# Fitting a minibinder to TrbH

The target, conjugal transfer protein TrbH from Methylococcaceae, poses a mixed chemical problem: a binder must satisfy the backbone of an exposed strand, cover greasy side chains and accommodate the charges among them. All structures and binding verdicts here come from computed predictions, not measurements.

Target sequence: MKYWPLLLLAIVGMGGCATPQYGNFTSHTPYTLNTTLVTDTVKQIELLYPPASTKINIGQAITKTDLFGAGLITTLRNHGYAVQEFNEKYPLSDAGINLRYIIDVPATTYQNLYLIKIMLGTDTLSRAYAMQNDTVIPAGSWARREN

Starting 94-residue binder, the first lead: MKELEEEKKDETIEMSYELGGSKYYFIFDFDEGSKLLELLENDNPEKLEKIEDILLRYLFGDDEDEEDYEEFRQIFRKFLEKIQRKFLERRRRR

Predicted structure:
């Protein structure tokens, strides 16, 4: 009896063209990391943009497993920001401040190091964080790039 | 008058640099920065250099010229070396 091999076309990554540029690319991260990142991010946003006069547009899809993204939206709203969630048809808006982010783990031997990059309007903010005994410690100050 | 409460609680070093039409700001808080140095096996410049490159690529972006990136990296390294020297100076005073 002969079976057609099910073509497990491993979807060889169609590299380069379809890779998401923004998102939370971490996995199995503890709750304390995500809450620390949200708290620090909202603090930076408050230093740059007052809540009462600011609408924030999330410029990327937030997956169900992205606890940072979900926490960020909730915390921004609790702090008084108008937050527009990602709209695939209109991902960016002129009526507010566009926000995108990258959270990643560097490809090094330092497996307890986490990086965050936040694109906020025309500025870029970045910071590193370290994990020690389930405690999250900022591993430096914020760096800011103005265009 | 309470003299200089900020001087005893917080010390920061700020540096800015303009390259390729972008302006970069680095603000280093000694309490946070000393934790970074300790975490990265203090006084191991090879490990610091690798972390430096990772952070700079995230901040600088992928669109810039490699020569401009290398210039930016050298400036950032000098900033980190200044911070490390001040960190060691403060430890000796304690």
């Amino acid at each position: 009896m002969k079976y057609w091999p099910l073509l497990l076309l491993a979807i060889v990554g169609m590299g380069g063209c379809a890779t998401p540029q923004y998102g939370n690319f971490t996995s199995h991260t503890p709750y304390t990391l995500n809450t620390t990142l949200v708290t620090d991010t909202v603090k930076q946003i408050e230093l740059l943009y007052p809540p009462a006069s600011t609408k924030i547009n999330i410029g990327q899809a937030i997956t169900k497993t992205d606890l940072f993204g979900a926490g960020l939206i909730t915390t921004l709203r609790n702090h008084g920001y108008a937050v527009q969630e990602f709209n695939e048809k209109y991902p960016l808006s002129d009526a507010g401040i566009n926000l995108r982010y990258i959270i990643d783990v560097p490809a090094t031997t330092y497996q307890n190091l986490y990086l965050i990059k936040i694109m906020l309007g025309t500025d870029t903010l970045s910071r590193a964080y370290a994990m020690q005994n389930d405690t999250v410690i900022p591993a430096g100050s914020w760096a800011r790039r103005e265009n | 008058m309470k003299e200089l409460e900020e001087e005893k609680k917080d010390e920061t070093i700020e540096m800015s640099y303009e390259l390729g039409g972008s302006k970069y700001y680095f603000i280093f808080d000694f309490d946070e920065g000393s934790k970074l140095l300790e975490l990265l096996e203090n006084d191991n410049p090879e490990k610091l250099e690798k972390i430096e490159d990772i952070l700079l690529r995230y901040l600088f972006g992928d669109d810039e010229d490699e020569e401009d990136y290398e210039e930016f990296r050298q400036i950032f390294r000098k900033f980190l070396e200044k911070i490390q020297r001040k960190f060691l100076e403060r430890r000796r005073r304690r």

Mutations always belong to the binder, and the residues they contact belong to the target.

## Variant 1

Problem: What does I51V/F76Y do? I51 in helix 3 rests on target Y110, while F76 in helix 4 has no steady partner.

Solution: Predicted affinity rises sharply, and this becomes the current lead. V51 meets L113 and A139, and Y76 grazes S141. The smaller valine may seat its helix better, though either mutation could be responsible.

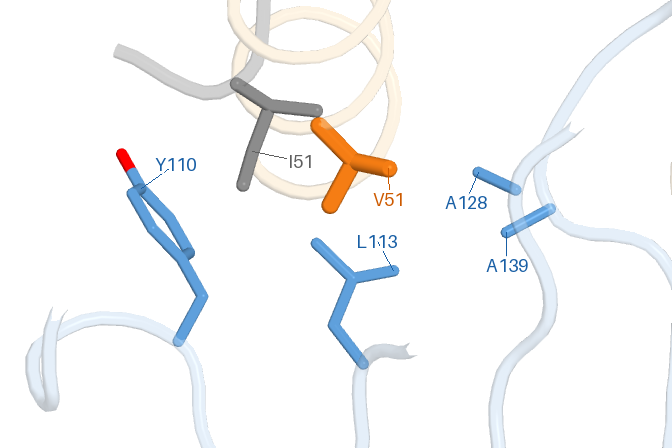
I51V near target Y110, L113 and A139, with the old side chain gray, the new one orange and target residues blue. Throughout, dashed lines are the polar contacts of just the one model drawn; only those that persist from model to model count as bonds in the text.

## Variant 2

Problem: How does F28M/Y58F/L59A fare? F28 in strand 2 touches target S141. In helix 3, Y58 lies against I102, L115 and K117, and L59 against A143.

Solution: It ranks far better and becomes the current lead. M28 adds G140, F58 adds I116 and S126, and A59 makes only light contacts. Shedding a hydroxyl and neighbouring bulk may let the ring settle closer.

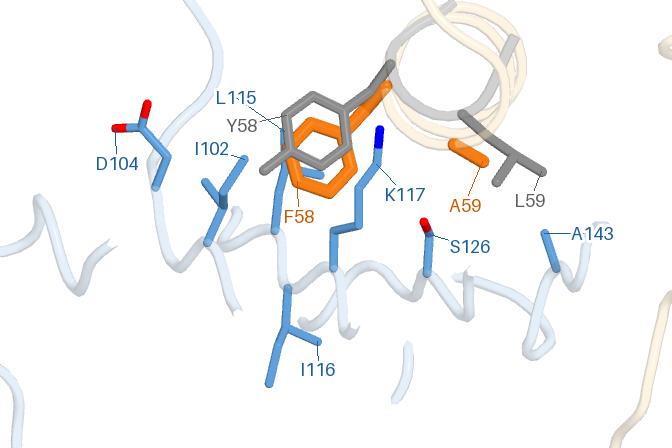
Y58F/L59A with target I102, L115, I116, K117, S126 and A143.

## Variant 3

Problem: What follows from E32Q/A59V/Y76F? E32 in helix 2 forms a salt bridge with target R127, close to acidic D40. A59 brushes S126 and A143, and Y76 now hydrogen-bonds to the S141 backbone.

Solution: The predicted effect is strongly negative, so the lead stays. Q32 trades the salt bridge for a hydrogen bond, F76 loses its hydrogen bond, and V59 presses on S126 and A143. Weaker polar pairing or crowding could be the cause.

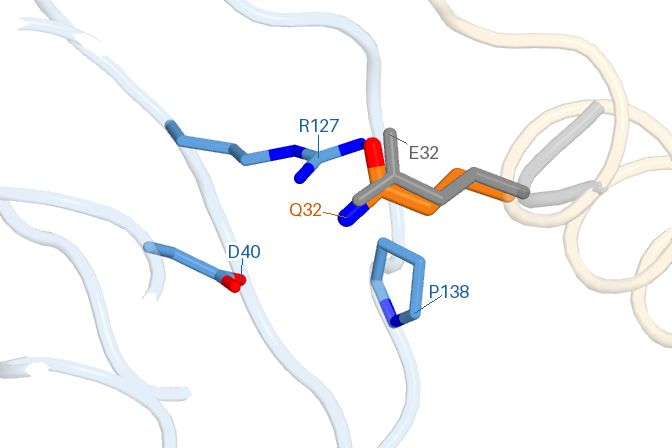
E32Q with target D40, R127 and P138.

## Variant 4

Problem: What about L55R/F58T/Y76F/F79Y? L55 in helix 3 touches target R127, and F58 covers the patch around L115. Y76 and its helix neighbour F79 meet S141.

Solution: This is a much poorer predicted binder and is dropped. R55 gains hydrogen bonds to S126 and S141, and Y79 keeps its contact, but T58 only skims K117 and F76 disengages. The new bonds probably cannot replace the aromatic packing.

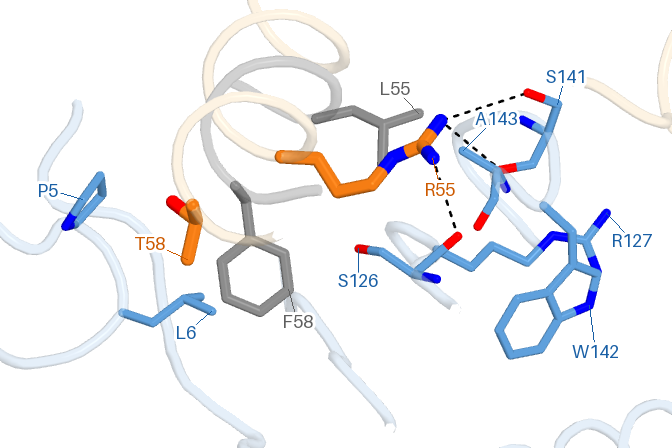
L55R/F58T with target S126, R127, S141 and A143.

## Variant 5

Problem: How does Y24F/M28L/I54F compare? In strand 2, Y24 lies on target R145 and M28 on G140 and S141. I54 in helix 3 touches P106, Y110, L113 and L115.

Solution: Predicted affinity falls, and the lead stands. F24 keeps R145, L28 loses G140, and F54 loses both leucines. A rigid ring may fit here less well than an aliphatic side chain.

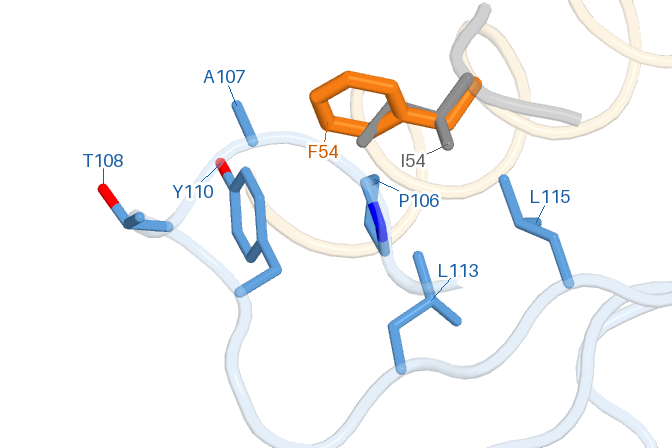
I54F with target P106, Y110, L113 and L115.

## Variant 6

Problem: What does Y25M/I54V/L55T do? Y25 in strand 2 pairs with the target R144 backbone and hydrogen-bonds to E146. I54 sits among P106, Y110, L113 and L115, and L55 against R127.

Solution: Predicted affinity is essentially unchanged, and the lead is kept. M25 retains the backbone pairing but loses E146, V54 keeps only P106, and T55 shifts to A128. The lost side-chain contacts seem individually dispensable.

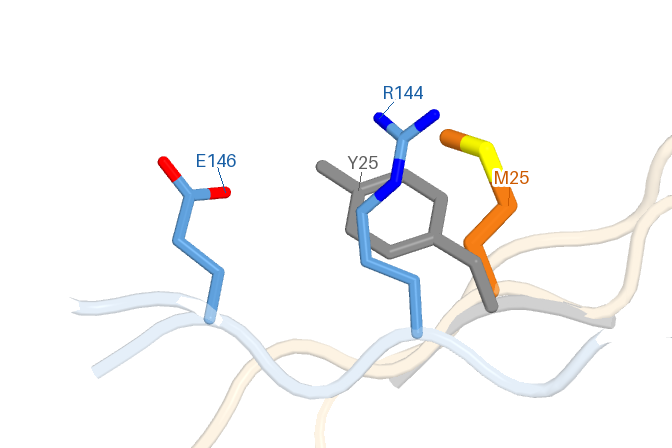
Y25M with target R144 and E146.

## Variant 7

Problem: How does K23R/Y25R/F26L in strand 2 fare? K23 and Y25 pair with the backbone of target E146 and R144, respectively, while F26 covers A143.

Solution: It ranks far worse and is discarded. The pairing survives, and L26 still touches A143. R25 forms a salt bridge with E146 but sits near positive R144, so repulsion may contribute, as may the smaller side chain at 26.

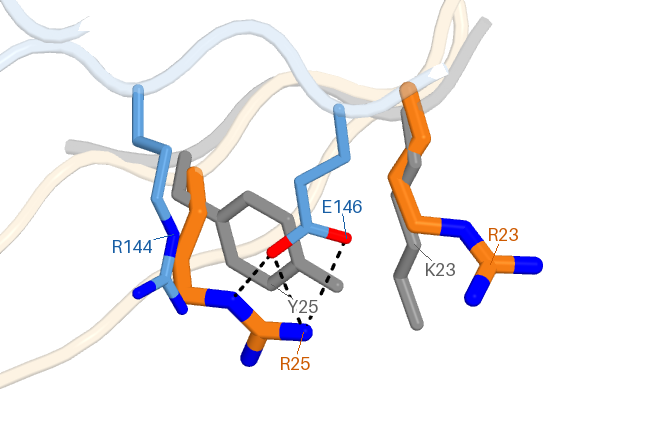
Y25R/K23R with target R144 and E146.

## Variant 8

Problem: What follows from S22G/M28F/D29E/K50D? In strand 2, S22 hydrogen-bonds to target N147, M28 touches G140 and S141, and D29 forms a salt bridge with K43. K50 in helix 3 leans on Y110.

Solution: Predicted affinity falls steeply, leaving the lead in place. E29 keeps the bridge and D50 hydrogen-bonds to Y110, but G22 loses N147 and F28 loses G140. Glycine may also loosen the strand.

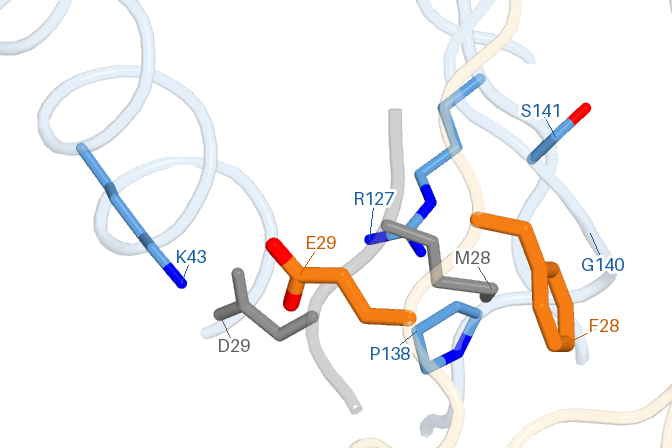
M28F/D29E with target K43, G140 and S141.

## Variant 9

Problem: What about A59G/F60L/F79V? A59 brushes target S126 and A143. F60 in helix 3 covers A143 and R145, with a backbone hydrogen bond to the latter, and F79 touches S141.

Solution: The predicted effect is large and negative, so the lead stays. G59 no longer reaches A143, L60 only grazes R145, and V79 loses contact. Smaller side chains plausibly leave gaps, and glycine can destabilize a helix.

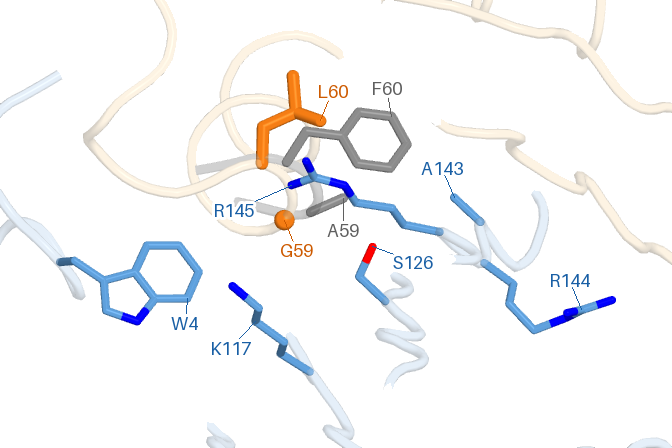
F60L/A59G with target K117, S126, A143 and R145.

## Variant 10

Problem: How does K35R/K50I/F58Y compare? K35 in helix 2 skims target I137, K50 touches Y110, and F58 spans I102, L115, I116, K117 and S126.

Solution: It is a poorer predicted binder and is set aside. R35 and I50 keep their partners, while Y58 loses I102 and I116. Together with variant 2, this suggests that the patch prefers a ring without a hydroxyl.

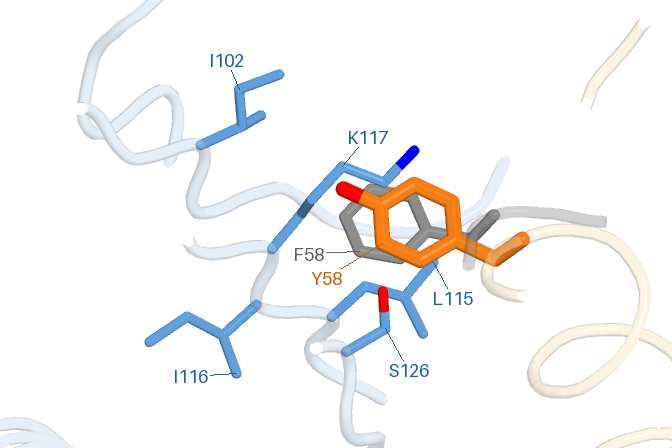
F58Y with target I102, L115, I116, K117 and S126.

## Variant 11

Problem: What does I27L/D29H/E32A do? I27 in strand 2 pairs with the target W142 backbone. D29 and E32 form salt bridges with K43 and R127, respectively.

Solution: Predicted affinity falls markedly, and the lead holds. L27 preserves the pairing, but both bridges disappear. Lost charge complementarity is the likely reason, consistent with variant 3.

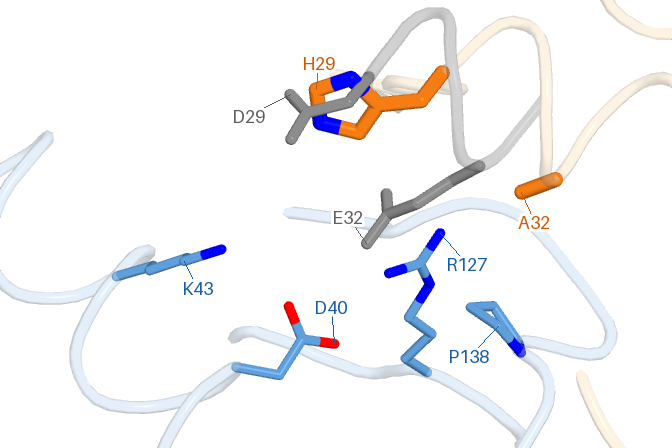
E32A/D29H with target D40, K43, R127 and P138.

## Variant 12

Problem: What follows from G33N/E64F? Neither G33 in helix 2 nor E64 in a loop has a steady target partner.

Solution: The variant ranks worse and is not kept. F64 stays unengaged, while N33 brushes R127, G140 and S141. The binder's D29 salt bridge and Y76 hydrogen bond vanish, perhaps because added bulk at 33 nudges the partners apart.

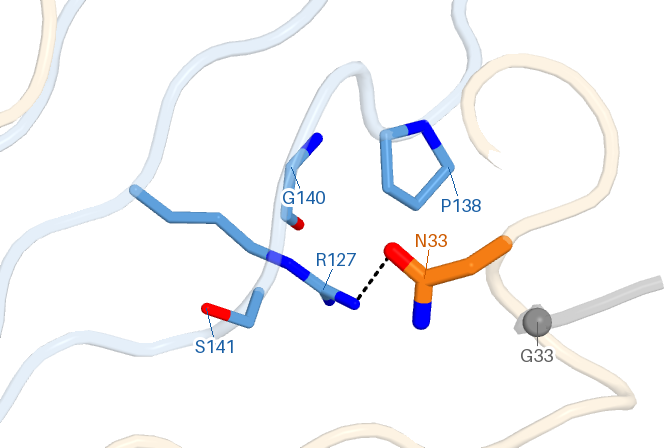
G33N with target R127, G140 and S141.

## Variant 13

Problem: How does S22N/I27Q/K50V fare? S22 hydrogen-bonds to target N147, I27 pairs with the W142 backbone, and K50 rests on Y110.

Solution: The predicted effect is neutral, so the lead remains. N22 loses its hydrogen bond, Q27 gains one to Q44 while staying paired, and V50 still touches Y110. The gain and loss may cancel.

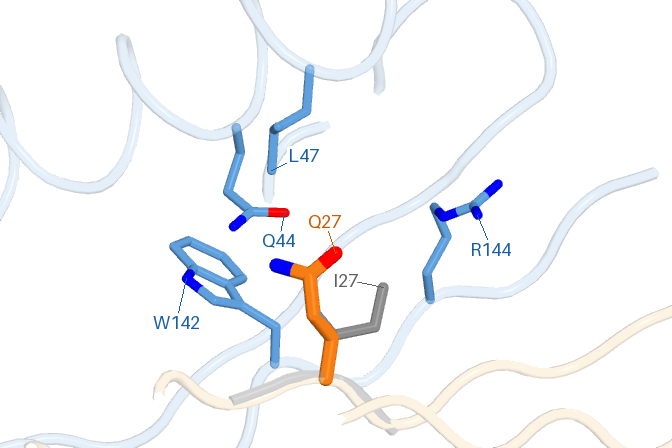
I27Q with target Q44, W142 and R144.

## Variant 14

Problem: What about F26I/K50M/Y76H? F26 covers target A143, K50 touches Y110, and Y76 hydrogen-bonds to the S141 backbone.

Solution: It ranks much worse and is dropped. M50 keeps Y110, but I26 leaves A143 and H76 merely grazes S141. With variants 3, 4 and 7, this hints that the site prefers the binder's F26 and Y76.

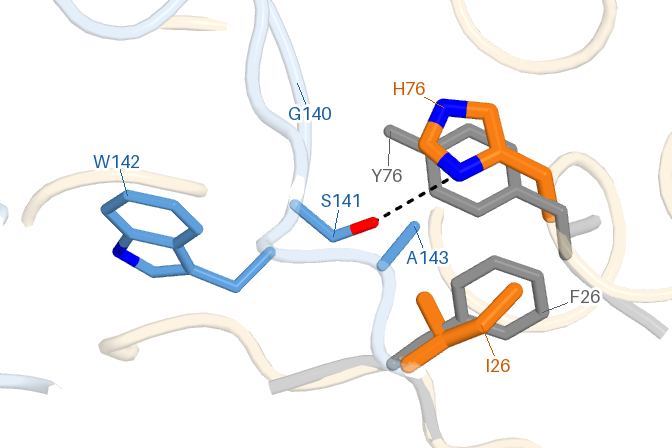
F26I/Y76H with target S141, W142 and A143.

## Variant 15

Problem: How does L39F/K50E/F60Y/F87L compare? L39 in helix 2 skims target Q132, K50 touches Y110, and F60 covers A143 and R145. F87 in helix 4 has no steady partner.

Solution: Predicted affinity rises, making this the current lead. F39 nestles against Y110, A130, I137 and A139, and E50 hydrogen-bonds to T108 and T109. Y60 only brushes R145, and L87 stays unengaged. The new hydrophobic packing and hydrogen bonds probably outweigh the loss at 60.

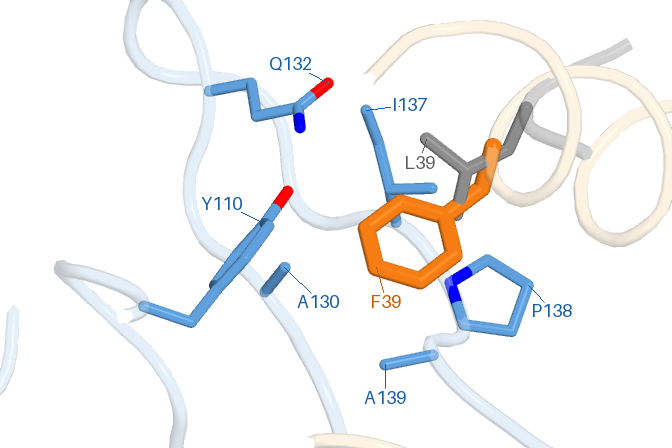
L39F with target Y110, A130, I137 and A139.

## Variant 16

Problem: What does K23R/E64F/Y69I do? K23 pairs with the target E146 backbone, while E64 and helix 4's Y69 lack steady partners.

Solution: This is a poorer predicted binder, so the lead stays. R23 keeps the pairing, and neither F64 nor I69 engages the target. These contacts do not explain the decline.

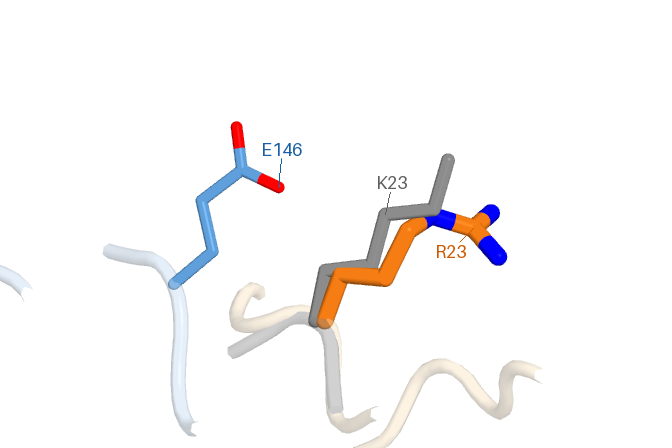
K23R with target E146.

## Variant 17

Problem: What follows from E7T/K47D? E7 in helix 1 has no steady partner, and K47 in helix 3 lies against target Y110.

Solution: It ranks about level, and the lead is retained. T7 stays unengaged and D47 still touches Y110, suggesting that charge matters little to this contact.

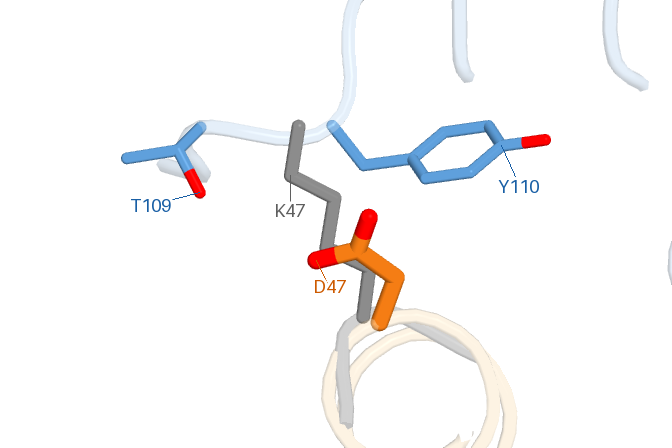
K47D with target T109 and Y110.

## What the target wants

The best design is variant 15, which carries F28M/L39F/K50E/I51V/Y58F/L59A/F60Y/F76Y/F87L. It has a confidently modelled interface and is a far better predicted binder than the start.

Final sequence: MKELEEEKKDETIEMSYELGGSKYYFIMDFDEGSKLLEFLENDNPEKLEEVEDILLRFAYGDDEDEEDYEEFRQIYRKFLEKIQRKLLERRRRR

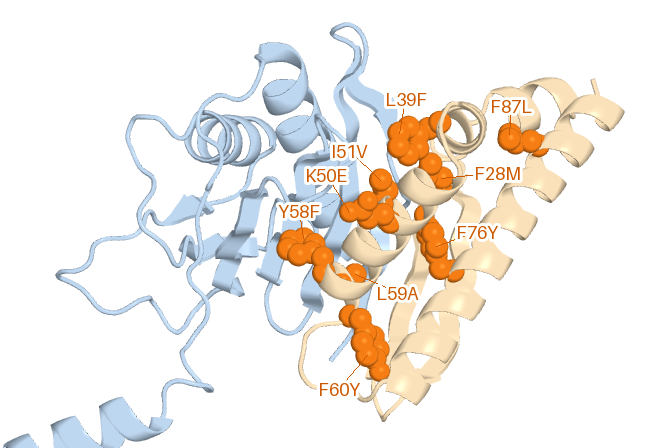
The final complex, with the target pale blue, the binder pale orange and side chains that differ from the start as orange spheres.

Because mutations always came in groups, each preference is an inference. The predictions favor a binder strand whose positions 23, 25 and 27 pair with target E146, R144 and W142, with phenylalanine at 26 over A143 and flexible methionine at 28. They favor acids at binder positions 29 and 32, facing target K43 and R127.

For packing, they favor phenylalanine at 58 against target L115 to K117 and at 39 beside Y110 and I137, supported by aliphatic residues at 51 and 54 and small residues at 33 and 59. Binder E50 and Y76 supply hydrogen bonds to target loops.

The predictions argue against removing those acids, shrinking the aromatics at 26, 58, 76 or 79, adding bulk at 33 or 54, and placing a positive charge beside target R144.